Interface chemistry of a nanobody designed against a Bizionia DUF4468 protein

The target is a DUF4468 domain-containing protein from Bizionia, with the sequence: MKKTKQLLFAITALITLNLFSQDISIHNNIALVNGKEYVSINKKKSDEYSISSLKTNEKNIVVKTNKRFNTYKNEYVLLPTVTFVDLNKTWDFETESITNEKDVIRFIYNLKIVSLSGEVNKEMALEYYDYFEKQSKTQSQN

The starting binder, a nanobody numbered sequentially along its chain, is: EVQLVESGGGLVQAGGSLRLSCVASGITLSNNIMAWYRQPPGNERDWVATILGKRVNYADSVKGRFTVSRDNAKNTLYLQMNSLEPEDTATYYCWDFLKNIWGQGTLVTVSS

Folding the sequences together gives this model.
Amino acid sequence: MKKTKQLLFAITALITLNLFSQDISIHNNIALVNGKEYVSINKKKSDEYSISSLKTNEKNIVVKTNKRFNTYKNEYVLLPTVTFVDLNKTWDFETESITNEKDVIRFIYNLKIVSLSGEVNKEMALEYYDYFEKQSKTQSQN
Amino acid sequence: EVQLVESGGGLVQAGGSLRLSCVASGITLSNNIMAWYRQPPGNERDWVATILGKRVNYADSVKGRFTVSRDNAKNTLYLQMNSLEPEDTATYYCWDFLKNIWGQGTLVTVSS
Repeated sequence: MKKTKQLLFAITALITLNLFSQDISIHNNIALVNGKEYVSINKKKSDEYSISSLKTNEKNIVVKTNKRFNTYKNEYVLLPTVTFVDLNKTWDFETESITNEKDVIRFIYNLKIVSLSGEVNKEMALEYYDYFEKQSKTQSQN
Repeated sequence: EVQLVESGGGLVQAGGSLRLSCVASGITLSNNIMAWYRQPPGNERDWVATILGKRVNYADSVKGRFTVSRDNAKNTLYLQMNSLEPEDTATYYCWDFLKNIWGQGTLVTVSS
């Protein structure tokens, strides 16, 4: 057990010198998390893009964004609308945590909504949808 | 103003425990998506855990050792850290998803 932890520390230290926390990059429509291919992303319009499995090319998530002026910050913010295609569920919410494609990738990765293999965790996606349905009145921070 | 203030950091021996607090003002923490992140010295910020309703998702490196909870009456998010290791040394931040607001951080140092 101690030897395993010491080995893991050495390997982790070497890897983290090259890959610091959650490094999100997008190259040739492929999103990478910490240097590993995760999902593909296809921007169809300036305000709409989709996220697909690299294994199946199935479109799993469609994101649309709108702008609205936030009087608290005295600036425009994005209001993403996220659709989980296979579940036929859509929710929208005001957040300043999702301003671009990288933010969406970080979100679905951190919340475990989309697995490392690029598949939607349907239970997590439904839990997220149910959360926002229950919080619909408090979702607005106007 | 919306603010998040972390506290509870300090120096602890390996194998020890600490409980971090994140007190919110200007927002109600209940029903918000909140997260803990940490930034080891000289490195970028790492995800630790996210709370969504009553469900918490943890990074593999802390699973089984760290626990997130929320006290809505005190408008406070907690991070209970057990079996601490030197690799857990970092500045710990809480984060609010909806407002994209970070706290100032609290330093945790785990000595071997």

All structures and binding outcomes described here are predicted, and none is measured.

1. The predicted binding outcome for F97M, with the starting design as the baseline, is a wash. In CDR3, Phe97 rests against target Thr95, Ile98 and Phe107 and makes a backbone hydrogen bond to Ser97. Methionine keeps only Phe107 and adds target Leu111, apparently an even exchange within this largely hydrophobic patch. Phe97 is retained.

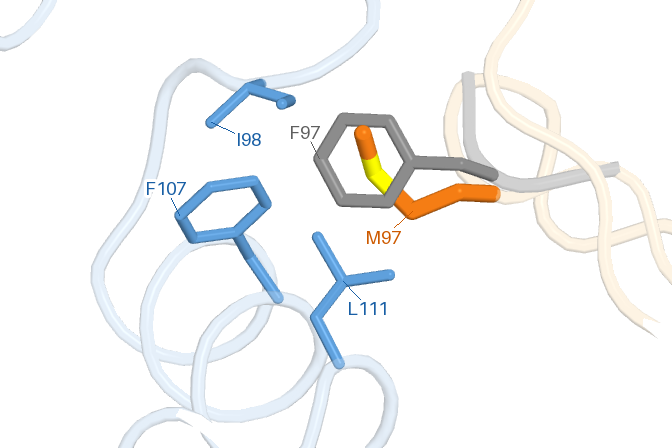
F97M, with the old side chain in gray, the new one in orange, and target Ile98, Phe107 and Leu111 in blue. Only one of the repeated predictions is pictured each time, with dashes for its possible hydrogen bonds; the discussion ignores those that don't recur across predictions.

2. In terms of predicted binding, N100V is a large step backward. Binder Asn100 only grazes target Ser97, yet with valine the nanobody cannot be placed reliably on the target. So slight a contact does not explain the loss.

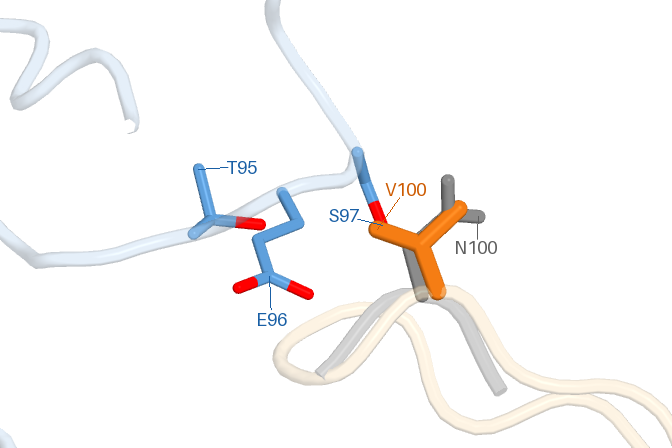
N100V beside target Thr95, Glu96 and Ser97.

3. N100H leaves the modelled hold on the target about as it was. Histidine lies against target Arg106, whereas asparagine only brushes Ser97. Its polar, hydrogen-bonding character may be why it is tolerated where valine is not. The baseline keeps Asn100.

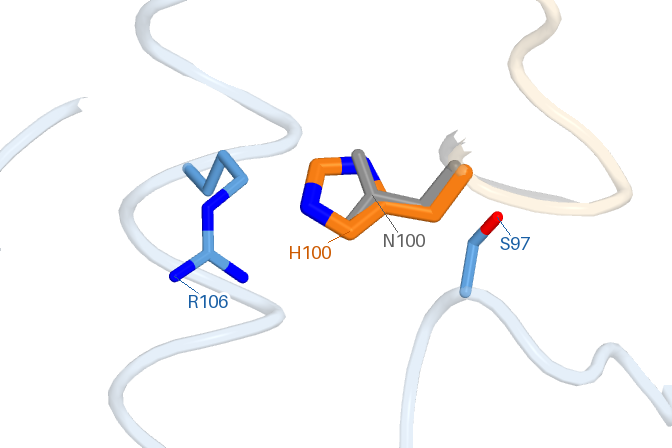
N100H with target Ser97 and Arg106.

4. With L52Q, predicted binding moves downward. Leu52 in CDR2 sits against target Tyr128 and Tyr131, and the glutamine variant has no dependable docked arrangement. A polar amide probably suits these aromatic rings less well than a hydrocarbon side chain does.

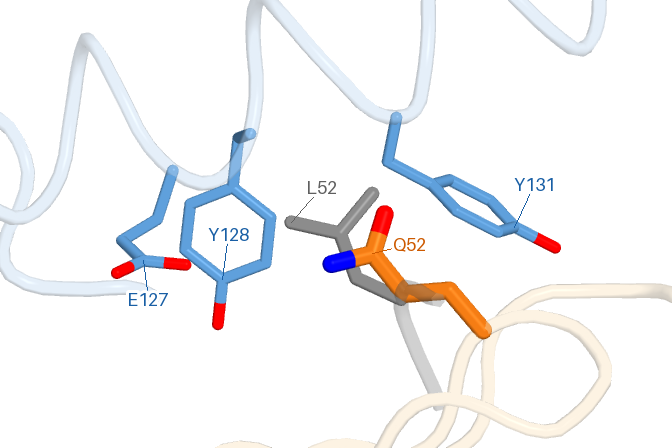
L52Q near target Glu127, Tyr128 and Tyr131.

5. When Y58R is introduced, the complex is predicted to be about as tight as before. Neither side chain at this CDR2 position touches the target consistently. Binder Gln39 gains a contact with target Leu19 to no evident benefit, and the edit is dropped.

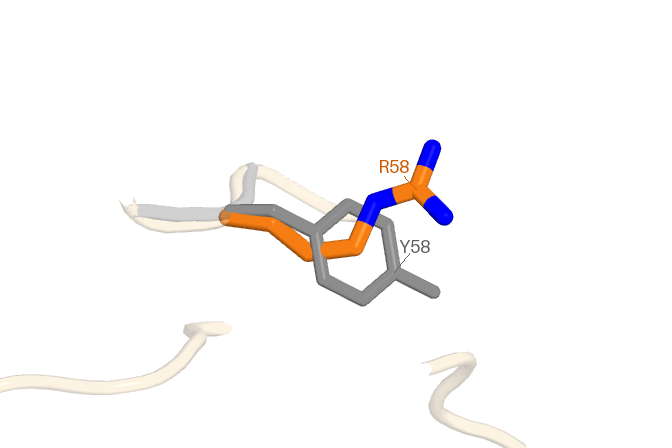
Y58R, with no target residue close enough to be drawn.

6. The computed outcome for N31K, L52H and N57Q together is a loss. In the baseline, Asn31 of CDR1 makes a backbone hydrogen bond to target Tyr131, Leu52 meets target Tyr128 and Tyr131, and Asn57 of CDR2 touches target Met124. The variant's placement is uncertain. Added polarity at position 52 would echo L52Q, but no single edit can be blamed.

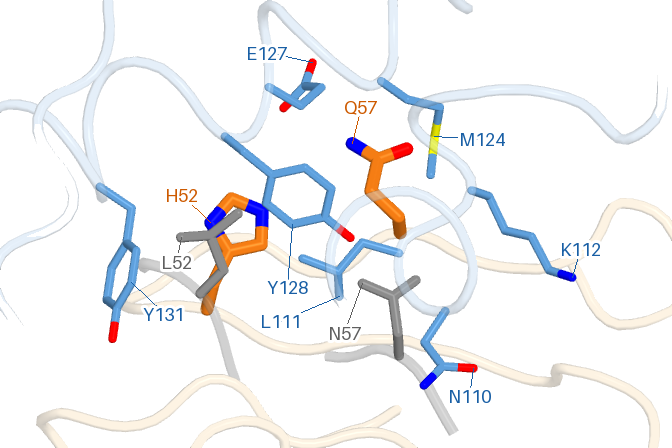
L52H and N57Q among target residues including Met124, Glu127, Tyr128 and Tyr131.

7. T50S, L98V and N100R jointly set predicted binding far back. Beforehand, Thr50 in CDR2 skims target Asn110 and Leu111, while in CDR3 Leu98 leans on target Thr95 and Asn100 grazes target Ser97. No reliable complex emerges afterwards, so the cause is unresolved, and the starting design remains the baseline.

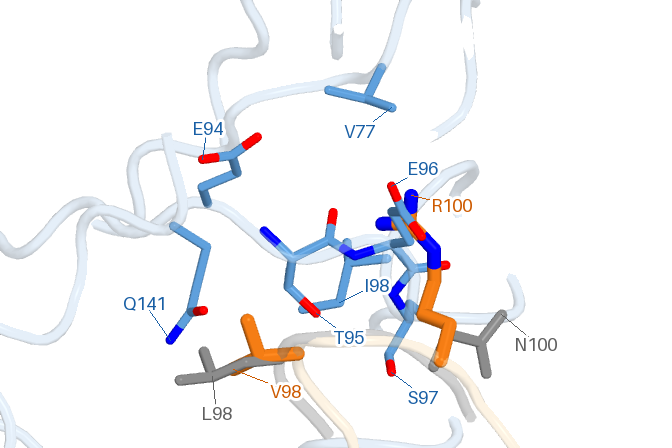
L98V and N100R near target Thr95, Glu96, Ser97 and Ile98.

8. N57F leaves the predicted hold on the target tighter. Where asparagine reaches only target Met124, phenylalanine spans Glu123, Met124 and Glu127, plausibly covering the methionine and the nonpolar stems of the glutamates. Elsewhere, binder Leu98 gains a backbone hydrogen bond to target Thr95, and binder Trp102 meets target Phe20. N57F enters the baseline.

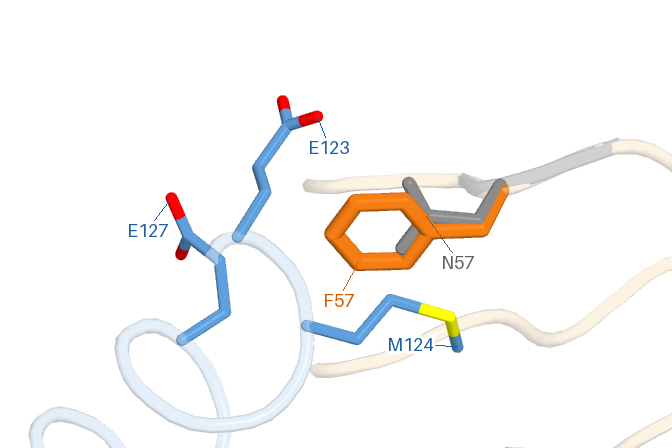
N57F with target Glu123, Met124 and Glu127.

9. With N100Y, expected binding falls steeply. Binder Asn100 now lightly touches target Ser97 and Arg106, whereas the tyrosine variant cannot be positioned with confidence. Taken with valine and histidine, this suggests a need for a fairly compact polar residue, although the contacts do not show why.

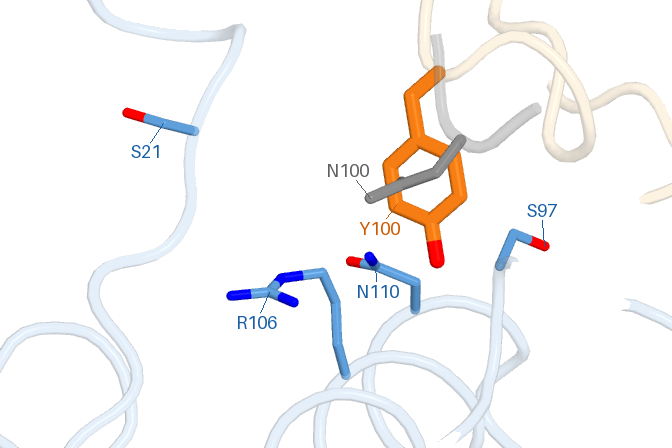
N100Y with target Ser21, Ser97, Arg106 and Asn110.

10. When N32L is introduced, the modelled complex is weaker. Both side chains at this CDR1 position merely brush target Tyr131. The losses lie elsewhere: binder Glu44 gives up a salt bridge to target Lys36, and binder Phe97 leaves target Thr95. The effect therefore seems indirect, perhaps a change in how the nanobody sits.

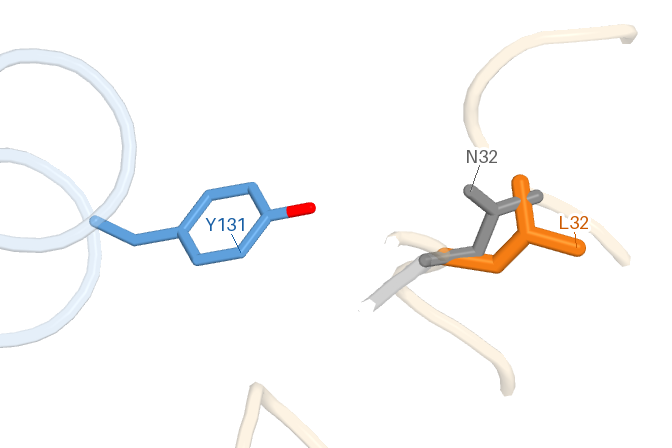
N32L beside target Tyr131.

11. The predicted outcome for L52F is a gain. Phenylalanine has the same target partners as leucine, namely Glu127, Tyr128 and Tyr131, but its flat ring probably fits the tyrosines more fully. Binder Phe57 also reaches target Tyr128, while binder Trp102 parts from target Phe20. L52F joins N57F in the baseline.

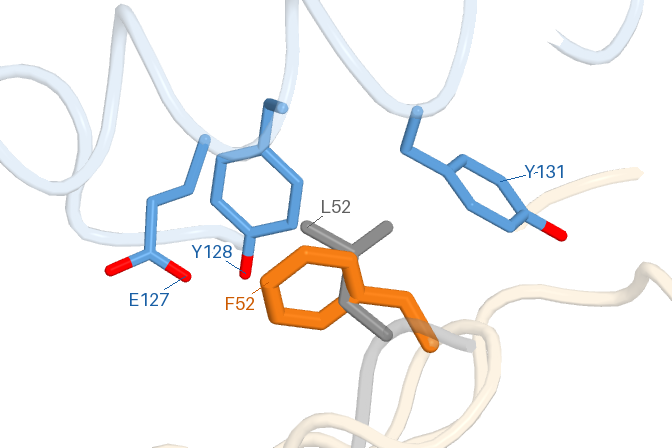
L52F near target Glu127, Tyr128 and Tyr131.

12. In terms of computed binding, the combination of G53S, F57Y and F97W is a large step backward. Ser53 in CDR2 settles against target Tyr131, which glycine scarcely reaches. However, Tyr57 keeps target Met124 without Glu127 or Tyr128, and Trp97 keeps target Phe107 without Ile98, Leu111 or Phe132. The enlarged aromatics may fit poorly, though the edits' effects cannot be separated.

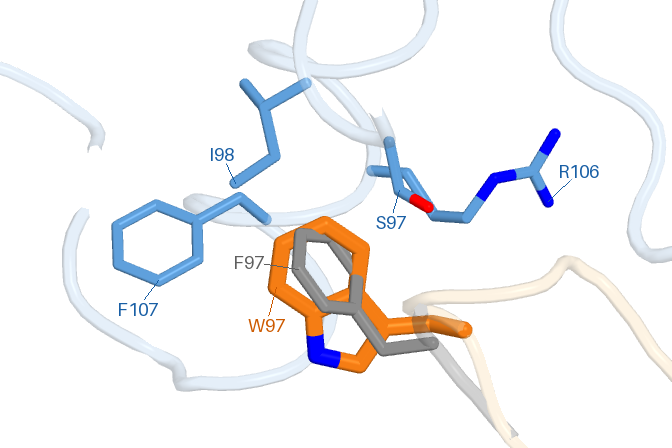
F97W with target Ser97, Ile98, Arg106 and Phe107.

13. F97L leaves the expected hold on the target looser. Leucine retains target Phe107 and Leu111 but loses Ile98 and Phe132, suggesting that it fills this patch less completely. Binder Trp95 also shifts from target Leu111 to Arg106, and binder Asn100 loses its hydrogen bond to that arginine. The baseline is unchanged.

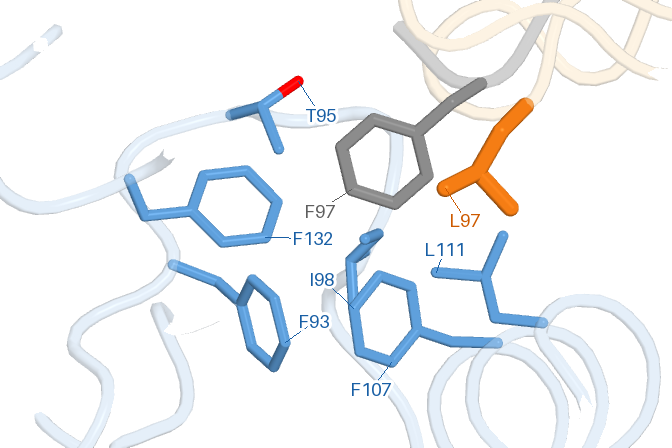
F97L among target residues including Ile98, Phe107, Leu111 and Phe132.

14. With I33V, F97L and L98H together, predicted binding moves upward. Val33 in CDR1 keeps target Tyr131 and Phe132 but releases Tyr128, which binder Thr50 now contacts. Leu97 holds target Phe107 and Phe132, loses Ile98 and Leu111, and gains a backbone hydrogen bond to Ser97. His98 lacks leucine's backbone hydrogen bonds to target Thr95 and Ser97 and only skims that loop, but binder Lys99 now lies against target Glu96 and forms a salt bridge. Since F97L alone is unfavorable, its effect appears to depend on one or both accompanying edits. All three are carried forward.

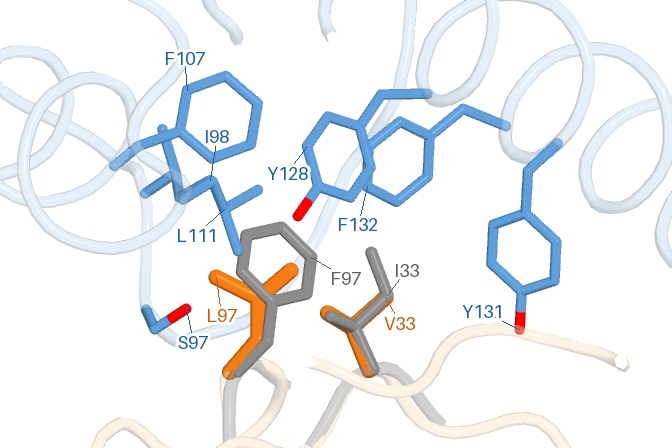
F97L and I33V with target residues including Ser97, Phe107, Tyr128, Tyr131 and Phe132.

15. When F57W is introduced, the predicted complex is much weaker. Tryptophan keeps target Met124 and Glu127 but loses Tyr128, as does binder Thr50. Binder Val33 trades target Phe132 for Leu111, and binder Leu97 loses its backbone hydrogen bond to target Ser97. The indole may be too bulky, displacing the wider interface.

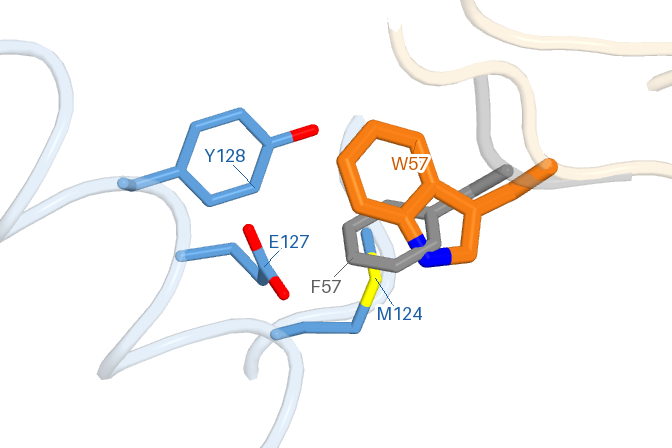
F57W with target Met124, Glu127 and Tyr128.

16. The modelled outcome for N31H is neither a gain nor a loss. Histidine preserves the backbone hydrogen bond to target Tyr131, an interaction that presumably depends little on which of these side chains is present. Binder Asn31 stays.

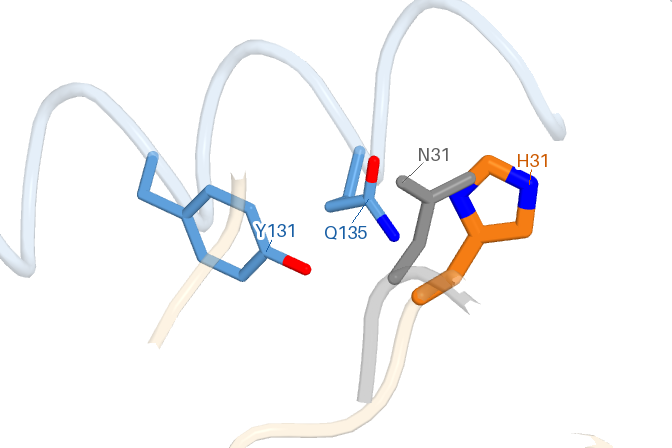
N31H beside target Tyr131 and Gln135.

17. In terms of predicted binding, F57N is a step backward. The restored asparagine still touches target Met124, but replaces the ring's packing against target Glu127 and Tyr128 with hydrogen bonds. These bonds, which compete with water, are apparently worth less than nonpolar coverage, so Phe57 is kept.

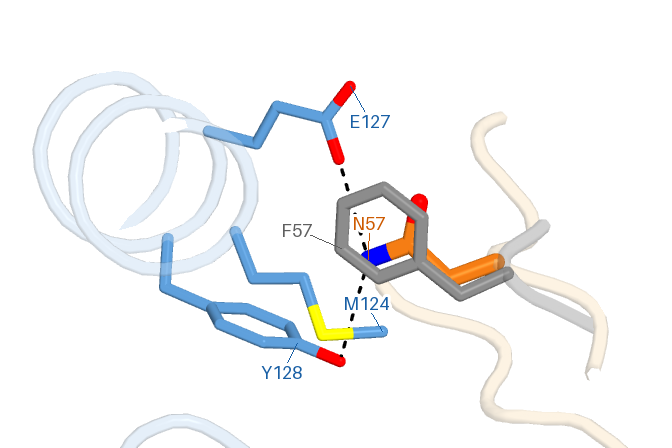
F57N with target Met124, Glu127 and Tyr128.

The best design is variant 14, which carries I33V, L52F, N57F, F97L and L98H and is predicted to bind far better than the start. Its sequence is: EVQLVESGGGLVQAGGSLRLSCVASGITLSNNVMAWYRQPPGNERDWVATIFGKRVFYADSVKGRFTVSRDNAKNTLYLQMNSLEPEDTATYYCWDLHKNIWGQGTLVTVSS

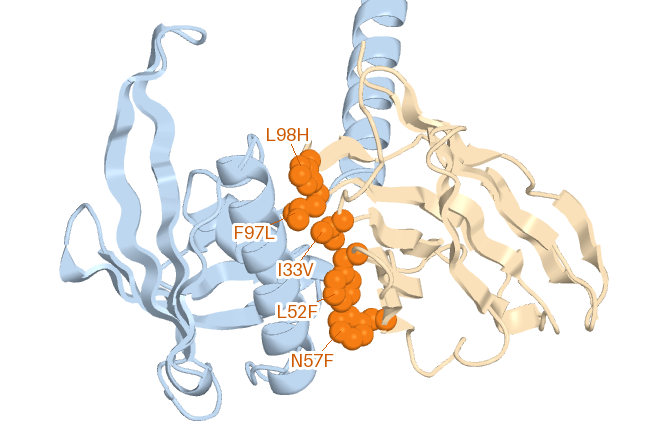
The final complex, with the target in pale blue, the binder in pale orange, and side chains that differ from the start as orange spheres.

The predictions favor a binder that covers the target's helical surface around Met124, Glu127, Tyr128 and Tyr131 with nonpolar rings of the appropriate size. Phenylalanine is the best residue tried at both binder positions 52 and 57, each supported by a single edit. Binder Val33 and Leu97 extend the hydrophobic contact to target Phe132 and Phe107, although Leu97 is favored only in company with Val33 and His98.

Polar contacts surround this core in the confidently modelled final complex. Binder Glu44, Arg55 and Lys99 form salt bridges with target Lys36, Glu127 and Glu96, respectively, while binder Tyr37 and Asn100 hydrogen-bond to target Asn110 and Arg106. Of these binder positions only 100 is varied, and it appears to need a modestly sized polar side chain, asparagine or histidine. The predictions disfavor valine or tyrosine there, leucine at 32, glutamine at 52, and either tryptophan or asparagine at 57.